# Mutating a nanobody against coactosin-like protein

Target, coactosin-like protein: MATKIDKEACRAAYNLVRDDGSAVIWVTFKYDGSTIVPGEQGAEYQDFIQECTDDVRLFAFVRFTTGDAMSKRSKFALITWIGENVSGLQRAKTGTDKTLVKEVVQVPSASADDETCDAESPSLFRAHL

Starting nanobody (both chains numbered sequentially): QVQLVETGGGLVQAGGSLRLSCAASGRTFSYYVMAWFRQAPGTEREFVALIDVYNKPEYADSVKGRFVISRDNDKNMAYLQMNSLKSEDTAIYYCGAAESINRKKLRNEDYYKYWGQGTQVTVSS

Backbone model:
């Protein structure tokens, strides 16, 4: 069965994080059957880390602020999380399905590139802050 | 800051319909969860309906099938179409708004930081 994406809803989730006027700094995109839809969202990175468990696969769009007190900048990442217990079939399909998410997520210039991450990747992502 | 103004309340016969409107001021209306709560005299404010930033509605069991919530992000408006009204629907109806910080607390009135002044709906028998 071909994977689908709810483009309207996922674009709304992307815009929620992309817009500096929103308090939301991360959203996930999860599988609902064969369709990728918005998952969870939050204003605290610790809550995002809790979503990245060994049994799940998801994509995430995350905003973080870098720079000094005089010149703060927003940077963005598209994360592919594949938990350690996810089957090889699902792991391979998640890698292929990333192109669907890239249709609605536009990583701006001067942003971090997209990443495929293991169980420690949210902690490594926090270290960049 | 978000300012909310409700309109459309009034007196209506049982079985009738009303449409409530909530006008919001603010440039980020599309990022807010919008909700209707109601309060009858001597009761706590109770959840009626919400519509999230993904345009997904939720309803209290007592109004499901009779009420329809919608939003128009271009006009900064939320609406509550109330059909098949009963005397038990008599209350002051409040529009509430909250930043969509998470998706788990939306029915709890404490989640909503901005409220309108309320509009009275009276359903006569």
């Amino acid at each position: 069965m071909a994977t689908k994406i709810d483009k309207e809803a996922c674009r709304a989730a992307y815009n929620l994080v992309r817009d500096d006027g929103s308090a939301v700094i991360w959203v996930t995109f999860k599988y609902d059957g064969s369709t990728i839809v918005p998952g969870e969202q939050g204003a605290e990175y610790q809550d995002f880390i809790q979503e990245c468990t060994d049994d799940v696969r998801l994509f995430a769009f995350v905003r973080f602020t870098t720079g000094d007190a005089m010149s703060k900048r927003s940077k963005f990442a598209l994360i592919t999380w594949i938990g350690e217990n996810v089957s090889g079939l699902q792991r391979a399909k998640t890698g292929t399905d990333k192109t669907l998410v890239k249709e609605v997520v536009q990583v701006p210039s001067a942003s971090a590139d997209d990443e495929t991450c293991d169980a420690e990747s949210p902690s490594l992502f926090r270290a960049h802050l | 800051q978000v300012q909310l103004v409700e309109t459309g309340g009034g007196l209506v016969q049982a079985g009738g319909s009303l449409r409530l409107s909530c006008a919001a001021s603010g440039r980020t209306f599309s990022y807010y969860v919008m909700a209707w709560f109601r309060q009858a005299p001597g009761t706590e404010r109770e959840f009626v309906a919400l519509i999230d930033v993904y345009n997904k509605p939720e309803y209290a069991d007592s109004v499901k099938g009779r009420f329809v919530i919608s939003r128009d992000n271009d006009k900064n408006m939320a609406y509550l179409q109330m059909n098949s009204l009963k005397s038990e629907d008599t209350a002051i109806y409040y529009c509430g708004a909250a930043e969509s910080i998470n998706r788990k607390k939306l029915r709890n009135e404490d989640y909503y930081k901005y409220w309108g002044q309320g509009t009275q709906v009276t359903v006569s028998s």

All structures and binding effects were predicted computationally rather than measured.

## Step 1: Y to M at position 31

In CDR1, the nanobody's Y31 rested against target L16, D19 and S22 and hydrogen-bonded to D19. Following its mutation to methionine, the complex showed impaired predicted binding, and the starting design remained the incumbent. The variant could not be placed reliably, but a flexible side chain with neither ring nor hydroxyl probably reproduced the tyrosine's contacts poorly.

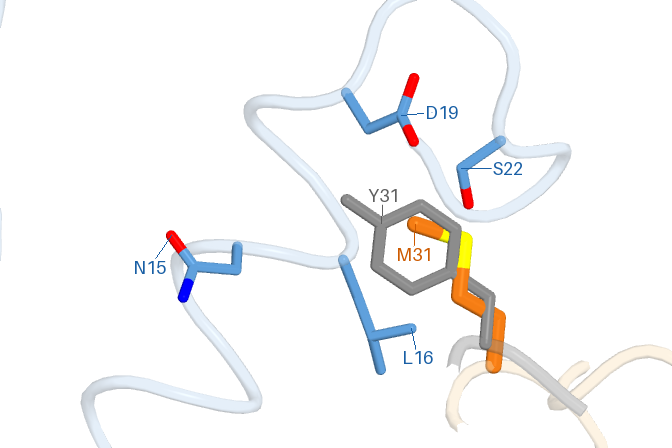
Y to M at position 31, with the old side chain in gray, the new in orange, and target L16, D19 and S22 in blue. Throughout, dashed lines are the polar contacts of just the one model drawn; the text goes by what most predictions agree on, which may be fewer bonds.

## Step 2: Y to K at position 31

The same tyrosine, beside target L16 and D19, was next changed to lysine. This lowered predicted affinity sharply. No dependable structure emerged, although the result suggested that a positive charge near D19 was no substitute for the aromatic side chain.

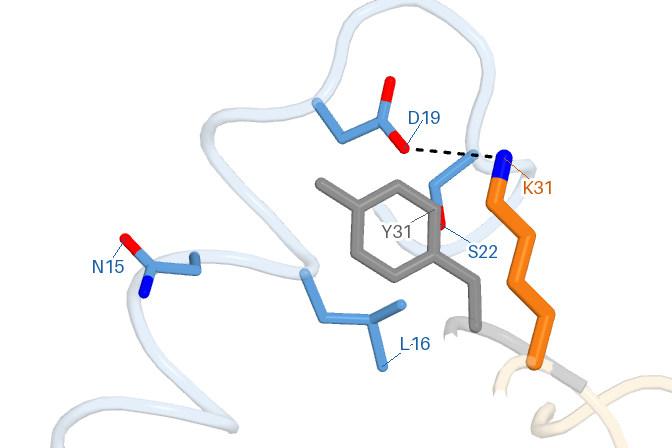
Y to K at position 31, with target L16, D19 and S22.

## Step 3: Y to T at position 54 and K to P at position 104

Y54 in CDR2 lay against target A9, A12, A13 and P38 and hydrogen-bonded to Q41, while K104 in CDR3 only grazed target E40. Modelled binding moved far downward relative to the incumbent. The binding geometry was uncertain, and the effect of losing the ring could not be separated from that of stiffening CDR3.

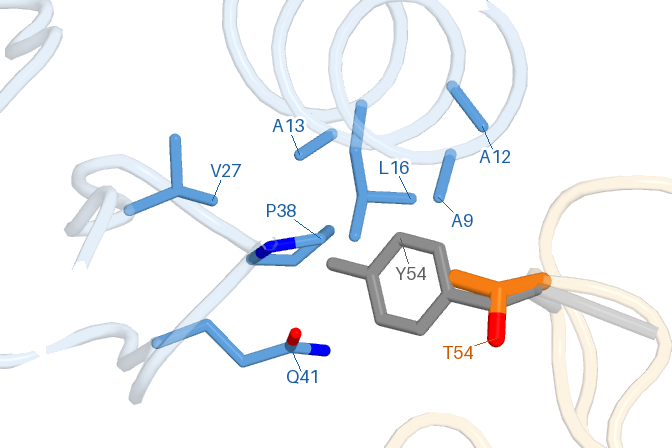
Y to T at position 54, superimposed on the earlier pose, with target A9, A12, A13, P38 and Q41.

## Step 4: V to S at position 53 and I to A at position 101

The nanobody's V53 brushed target A12 and L16, and its I101 shared a backbone hydrogen bond with target G42. After mutation to serine and alanine, respectively, the complex showed greatly impaired predicted binding and no trustworthy arrangement. Both mutations removed hydrophobic surface, so either might have been responsible.

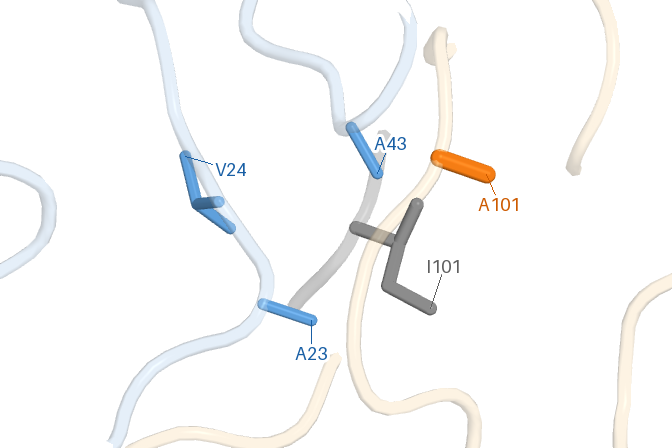
I to A at position 101, with target A23, V24 and A43.

## Step 5: K to R at position 56 and E to P at position 109

Neither K56 in CDR2 nor E109 in CDR3 had a persistent contact with the target. Replacing them with arginine and proline raised predicted affinity, and both mutations were carried forward in a new incumbent.

R56 hydrogen-bonded to the backbone of target P38, whereas P109 made no lasting contact. The nanobody's R103 meanwhile gave up its hydrogen bonds to the backbone of target P38 and G39 and its contact with Q41. Arginine's reach and multiple hydrogen-bond donors may have suited this target strand, although proline could also have helped by restraining CDR3.

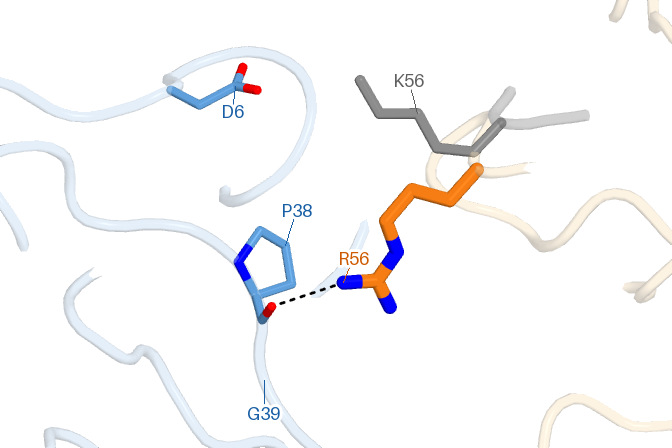
K to R at position 56, with target D6, P38 and G39.

## Step 6: Y to I at position 54 and I to F at position 101

In the new incumbent, Y54 touched target A9, A12, A13, P38 and Q41, still hydrogen-bonding to the last, and I101 leaned on target A23, G42 and A43. Computed binding after the two mutations moved steeply downward. Without a reliable pose, lost contacts at position 54 and crowding at position 101 were both plausible causes.

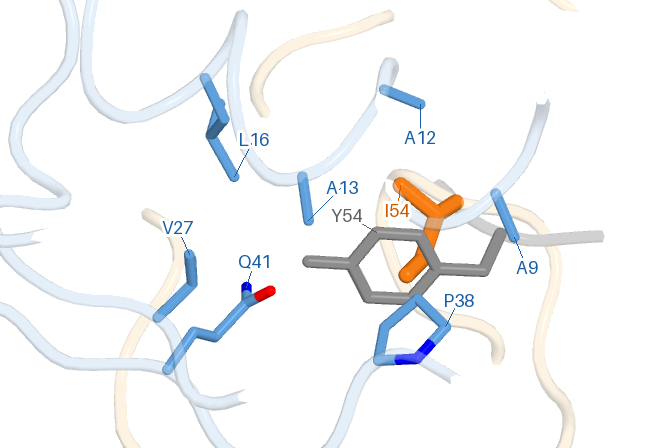
Y to I at position 54, with target A9, A12, A13, P38 and Q41.

## Step 7: Y to F at position 54

This mutation kept the ring of the nanobody's Y54, which lay against the target's helical alanines and P38, and removed the hydroxyl available to bond with target Q41. The resulting complex showed severely impaired predicted binding and could not be modelled with confidence. Since only the hydroxyl differed, its hydrogen bond was probably an important anchor.

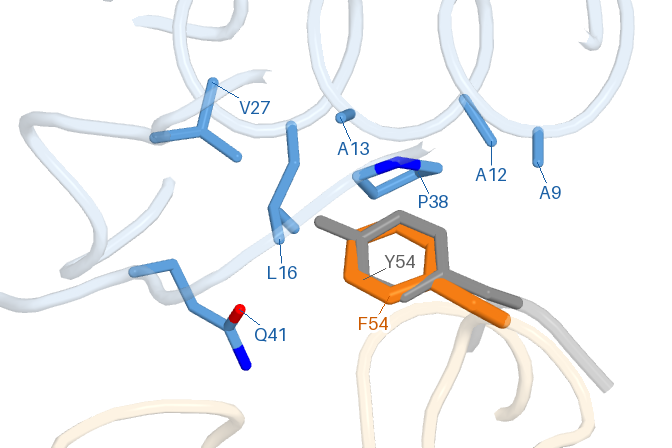
Y to F at position 54, with target A9, A12, A13, P38 and Q41.

## Step 8: V to L at position 53 and Y to D at position 54

The nanobody's V53 sat against target L16, and its Y54 spanned the target's helix and Q41 strand. Introducing leucine and aspartate lowered predicted affinity greatly. The variant's contacts were unresolved, but a short, charged side chain seemed ill suited to an alanine-rich surface. The leucine's own effect remained unknown.

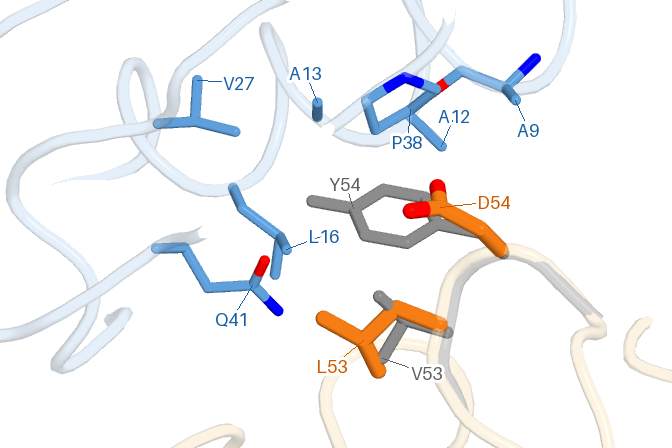
V to L at position 53 and Y to D at position 54, superimposed on the earlier pose, with target A12, A13, L16, P38 and Q41.

## Step 9: Y to Q at position 54

Glutamine replaced the nanobody tyrosine that touched the target's alanines and bonded to its Q41. Relative to the incumbent, modelled binding fell a long way, leaving no credible pose. Glutamine can form hydrogen bonds, so the position apparently also needed the reach and flat surface of a ring.

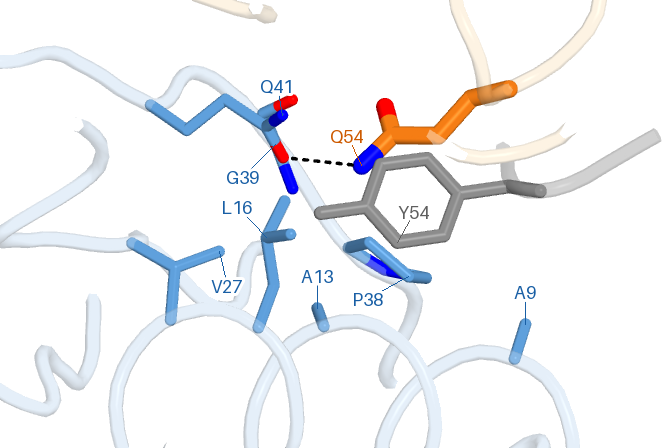
Y to Q at position 54, with target A9, A13, P38 and Q41.

## Step 10: Y to N at position 31 and Y to I at position 54

Each nanobody tyrosine combined surface contact with a hydrogen bond, Y31 to target D19 and Y54 to target Q41. Following their replacement, the complex showed much weaker predicted binding and no well-defined geometry. Loss of both rings and hydroxyls was the likely cause, though the share of each position was unknown.

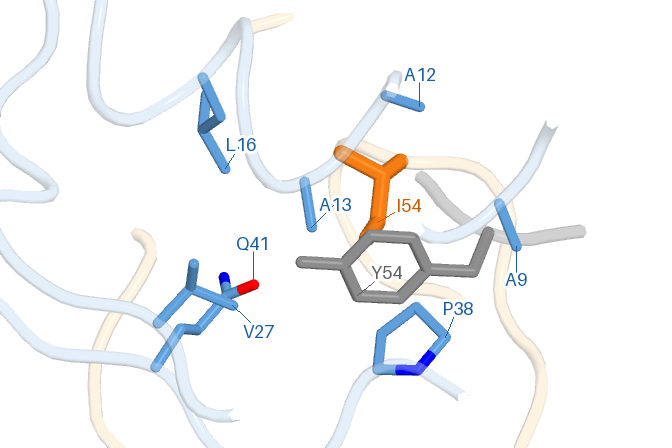
Y to I at position 54, with target A9, A12, A13, P38 and Q41.

## Step 11: Y to G at position 54

The nanobody's Y54, lying between the target's helical alanines, P38 and Q41, was mutated to glycine. This reduced expected affinity drastically. The variant could not be positioned with any certainty, but removing the side chain presumably left a gap and may have loosened CDR2.

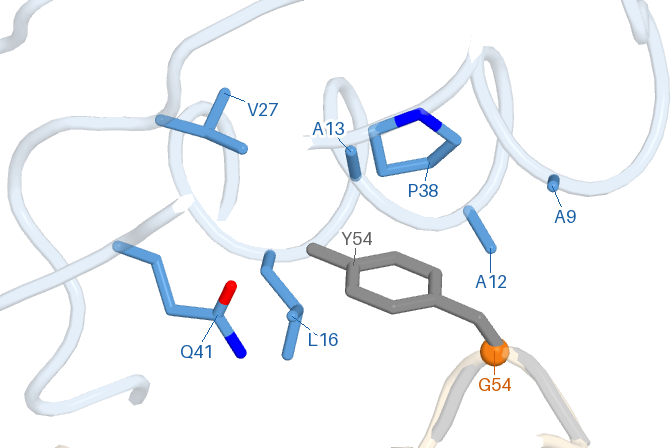
Y to G at position 54, superimposed on the earlier pose, with target A9, A12, A13, P38 and Q41.

## Step 12: R to K at position 27 and E to S at position 99

R27 in CDR1 made glancing contact with target G21, and E99 in CDR3 rested on target A23. With lysine and serine in their places, computed binding moved far downward and the pose became uncertain. These modest contacts did not explain so large a loss.

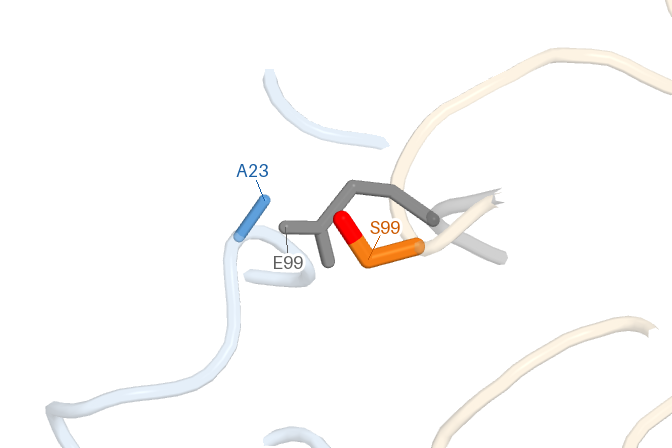
E to S at position 99, superimposed on the earlier pose, with target A23.

## Step 13: Y to H at position 31 and S to P at position 100

The incumbent's Y31 touched target L16 and hydrogen-bonded to D19, while its S100 hydrogen-bonded to target Q41. Following the two mutations, the complex showed improved predicted binding, and the variant became the incumbent.

H31 had no stable contact, but P100 nestled against target V24 and bonded to Q41 through its backbone. The nanobody's R103 gained a salt bridge and a backbone hydrogen bond with target E40, while approaching the target's like-charged K30. Its Y54 lost contact with target A12. Proline may have added nonpolar contact and held CDR3 in a suitable shape, although this step alone did not separate the mutations.

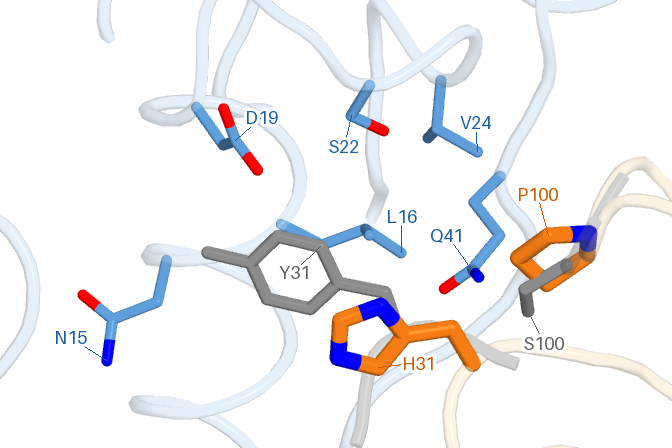
Y to H at position 31 and S to P at position 100, with target L16, D19, V24 and Q41.

## Step 14: H to Y at position 31

The nanobody's H31, which had no consistent partner, was returned to tyrosine. This raised predicted affinity and gave a new incumbent. Y31 again lay against target L16, without the bond to D19, suggesting that contact with the leucine was useful in itself. The design now differed from that of step 5 only by P100, which isolated the proline as favorable.

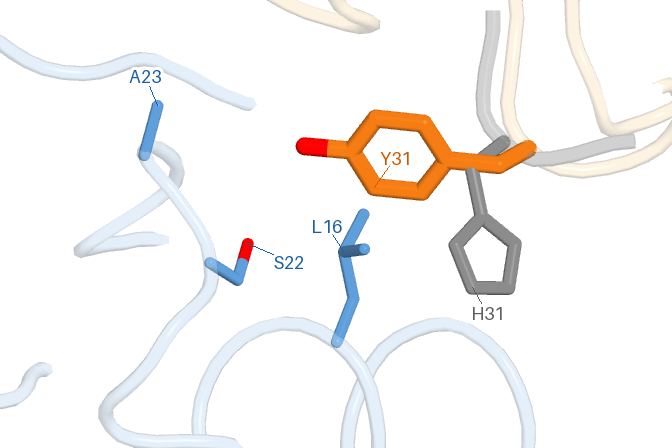
H to Y at position 31, with target L16, S22 and A23.

## Step 15: K to W at position 105

K105 in CDR3 formed a salt bridge with D47 on a target helix. After its mutation to tryptophan, modelled binding dropped far below that of the incumbent.

W105 found no steady partner, and hydrogen bonds from the nanobody's R56 and N102 to the backbone of target G39 and Q41, respectively, disappeared. Its Y31 regained target D19, its Y54 regained target A12, and its R56 moved away from target K30, but these changes did not compensate. The salt bridge probably helped to hold CDR3 along the target strand.

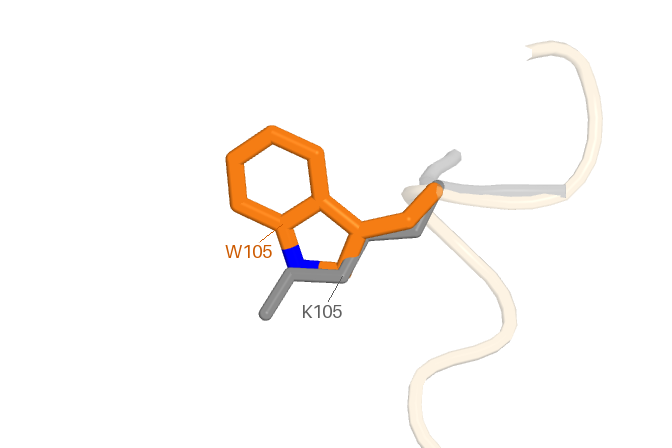
K to W at position 105, with the old nanobody superimposed on the new pose and no target residue near enough to be drawn.

## Step 16: Y to V at position 31 and R to L at position 56

The nanobody's Y31 touched target L16, and its R56 hydrogen-bonded to the backbone of target P38 and G39, close to K30. With valine and leucine substituted, the complex showed heavily impaired predicted binding and no reliable orientation. Leucine's side chain cannot donate hydrogen bonds, and valine may have been too short to reach L16, so either could have contributed.

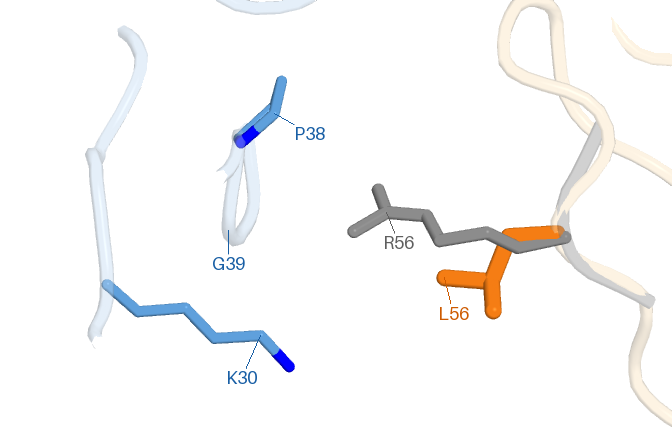
R to L at position 56, superimposed on the earlier pose, with target K30, P38 and G39.

## Step 17: Y to V at position 54 and I to Q at position 101

The incumbent's Y54 contacted target A13, P38 and Q41, hydrogen-bonding to Q41, and its I101 lay on target G42. The two mutations lowered predicted affinity by a wide margin.

V54 reached only target A12, and Q101 bonded to the backbone of target A43. The interface shifted: target L16 lost the nanobody's Y31 and P100 but gained its V53, while its R56 and N102 added contacts with target P38 and Q41, respectively. Losing the tyrosine's link between helix and strand was a likely cause, given the single mutations at that position, but the effect of Q101 was not isolated.

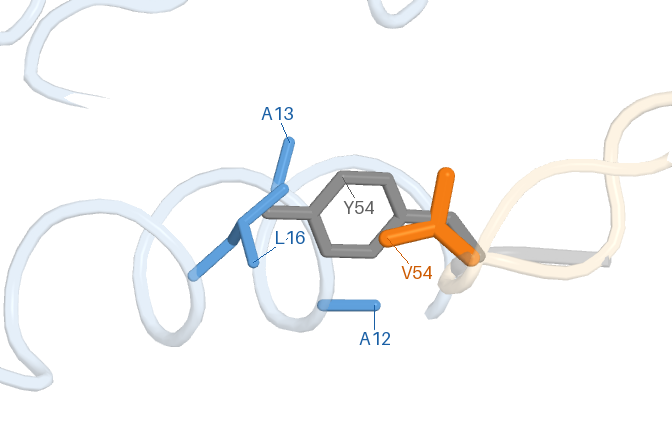
Y to V at position 54, with the old nanobody superimposed on the new pose, beside target A12, A13 and L16.

## The resulting design and the target's preferences

The best design overall came from step 14: QVQLVETGGGLVQAGGSLRLSCAASGRTFSYYVMAWFRQAPGTEREFVALIDVYNRPEYADSVKGRFVISRDNDKNMAYLQMNSLKSEDTAIYYCGAAEPINRKKLRNPDYYKYWGQGTQVTVSS

It carried K to R at position 56, S to P at position 100 and E to P at position 109. Its predicted binding was far better than that of the starting nanobody, although confidence in the modelled interface was only moderate.

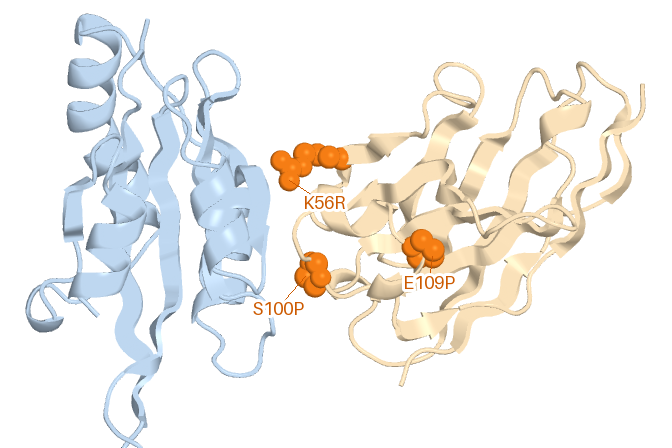
The whole final complex, with the target in pale blue, the nanobody in pale orange, and side chains that differ from the start as orange spheres.

The predictions favored a binder that covered the target's nonpolar surface around A13, L16 and V24 while hydrogen-bonding along its strand from P38 to Q41. Tyrosine at nanobody position 54 joined these regions and appeared to need both ring and hydroxyl. Tyrosine at position 31 and proline at position 100 covered target L16, with the proline also meeting V24 and Q41. Arginine at position 56 donated hydrogen bonds to the strand, although its benefit was never separated from that of P109, and the nanobody's N102 paired its backbone with that of target Q41.

The favored design also matched basic CDR3 residues to the target's acidic ones: R103 to E40, K104 to E51 and K105 to D47, of which only K105 was mutated alone. The predictions argued against replacing the nanobody's Y54, even with phenylalanine, exchanging its Y31 for methionine, lysine or histidine, or trading the charge of its K105 for aromatic bulk. Mutations at nanobody positions 27, 53, 99, 101 and 104 appeared only in unfavorable pairs, which supported keeping those residues without establishing that each was required.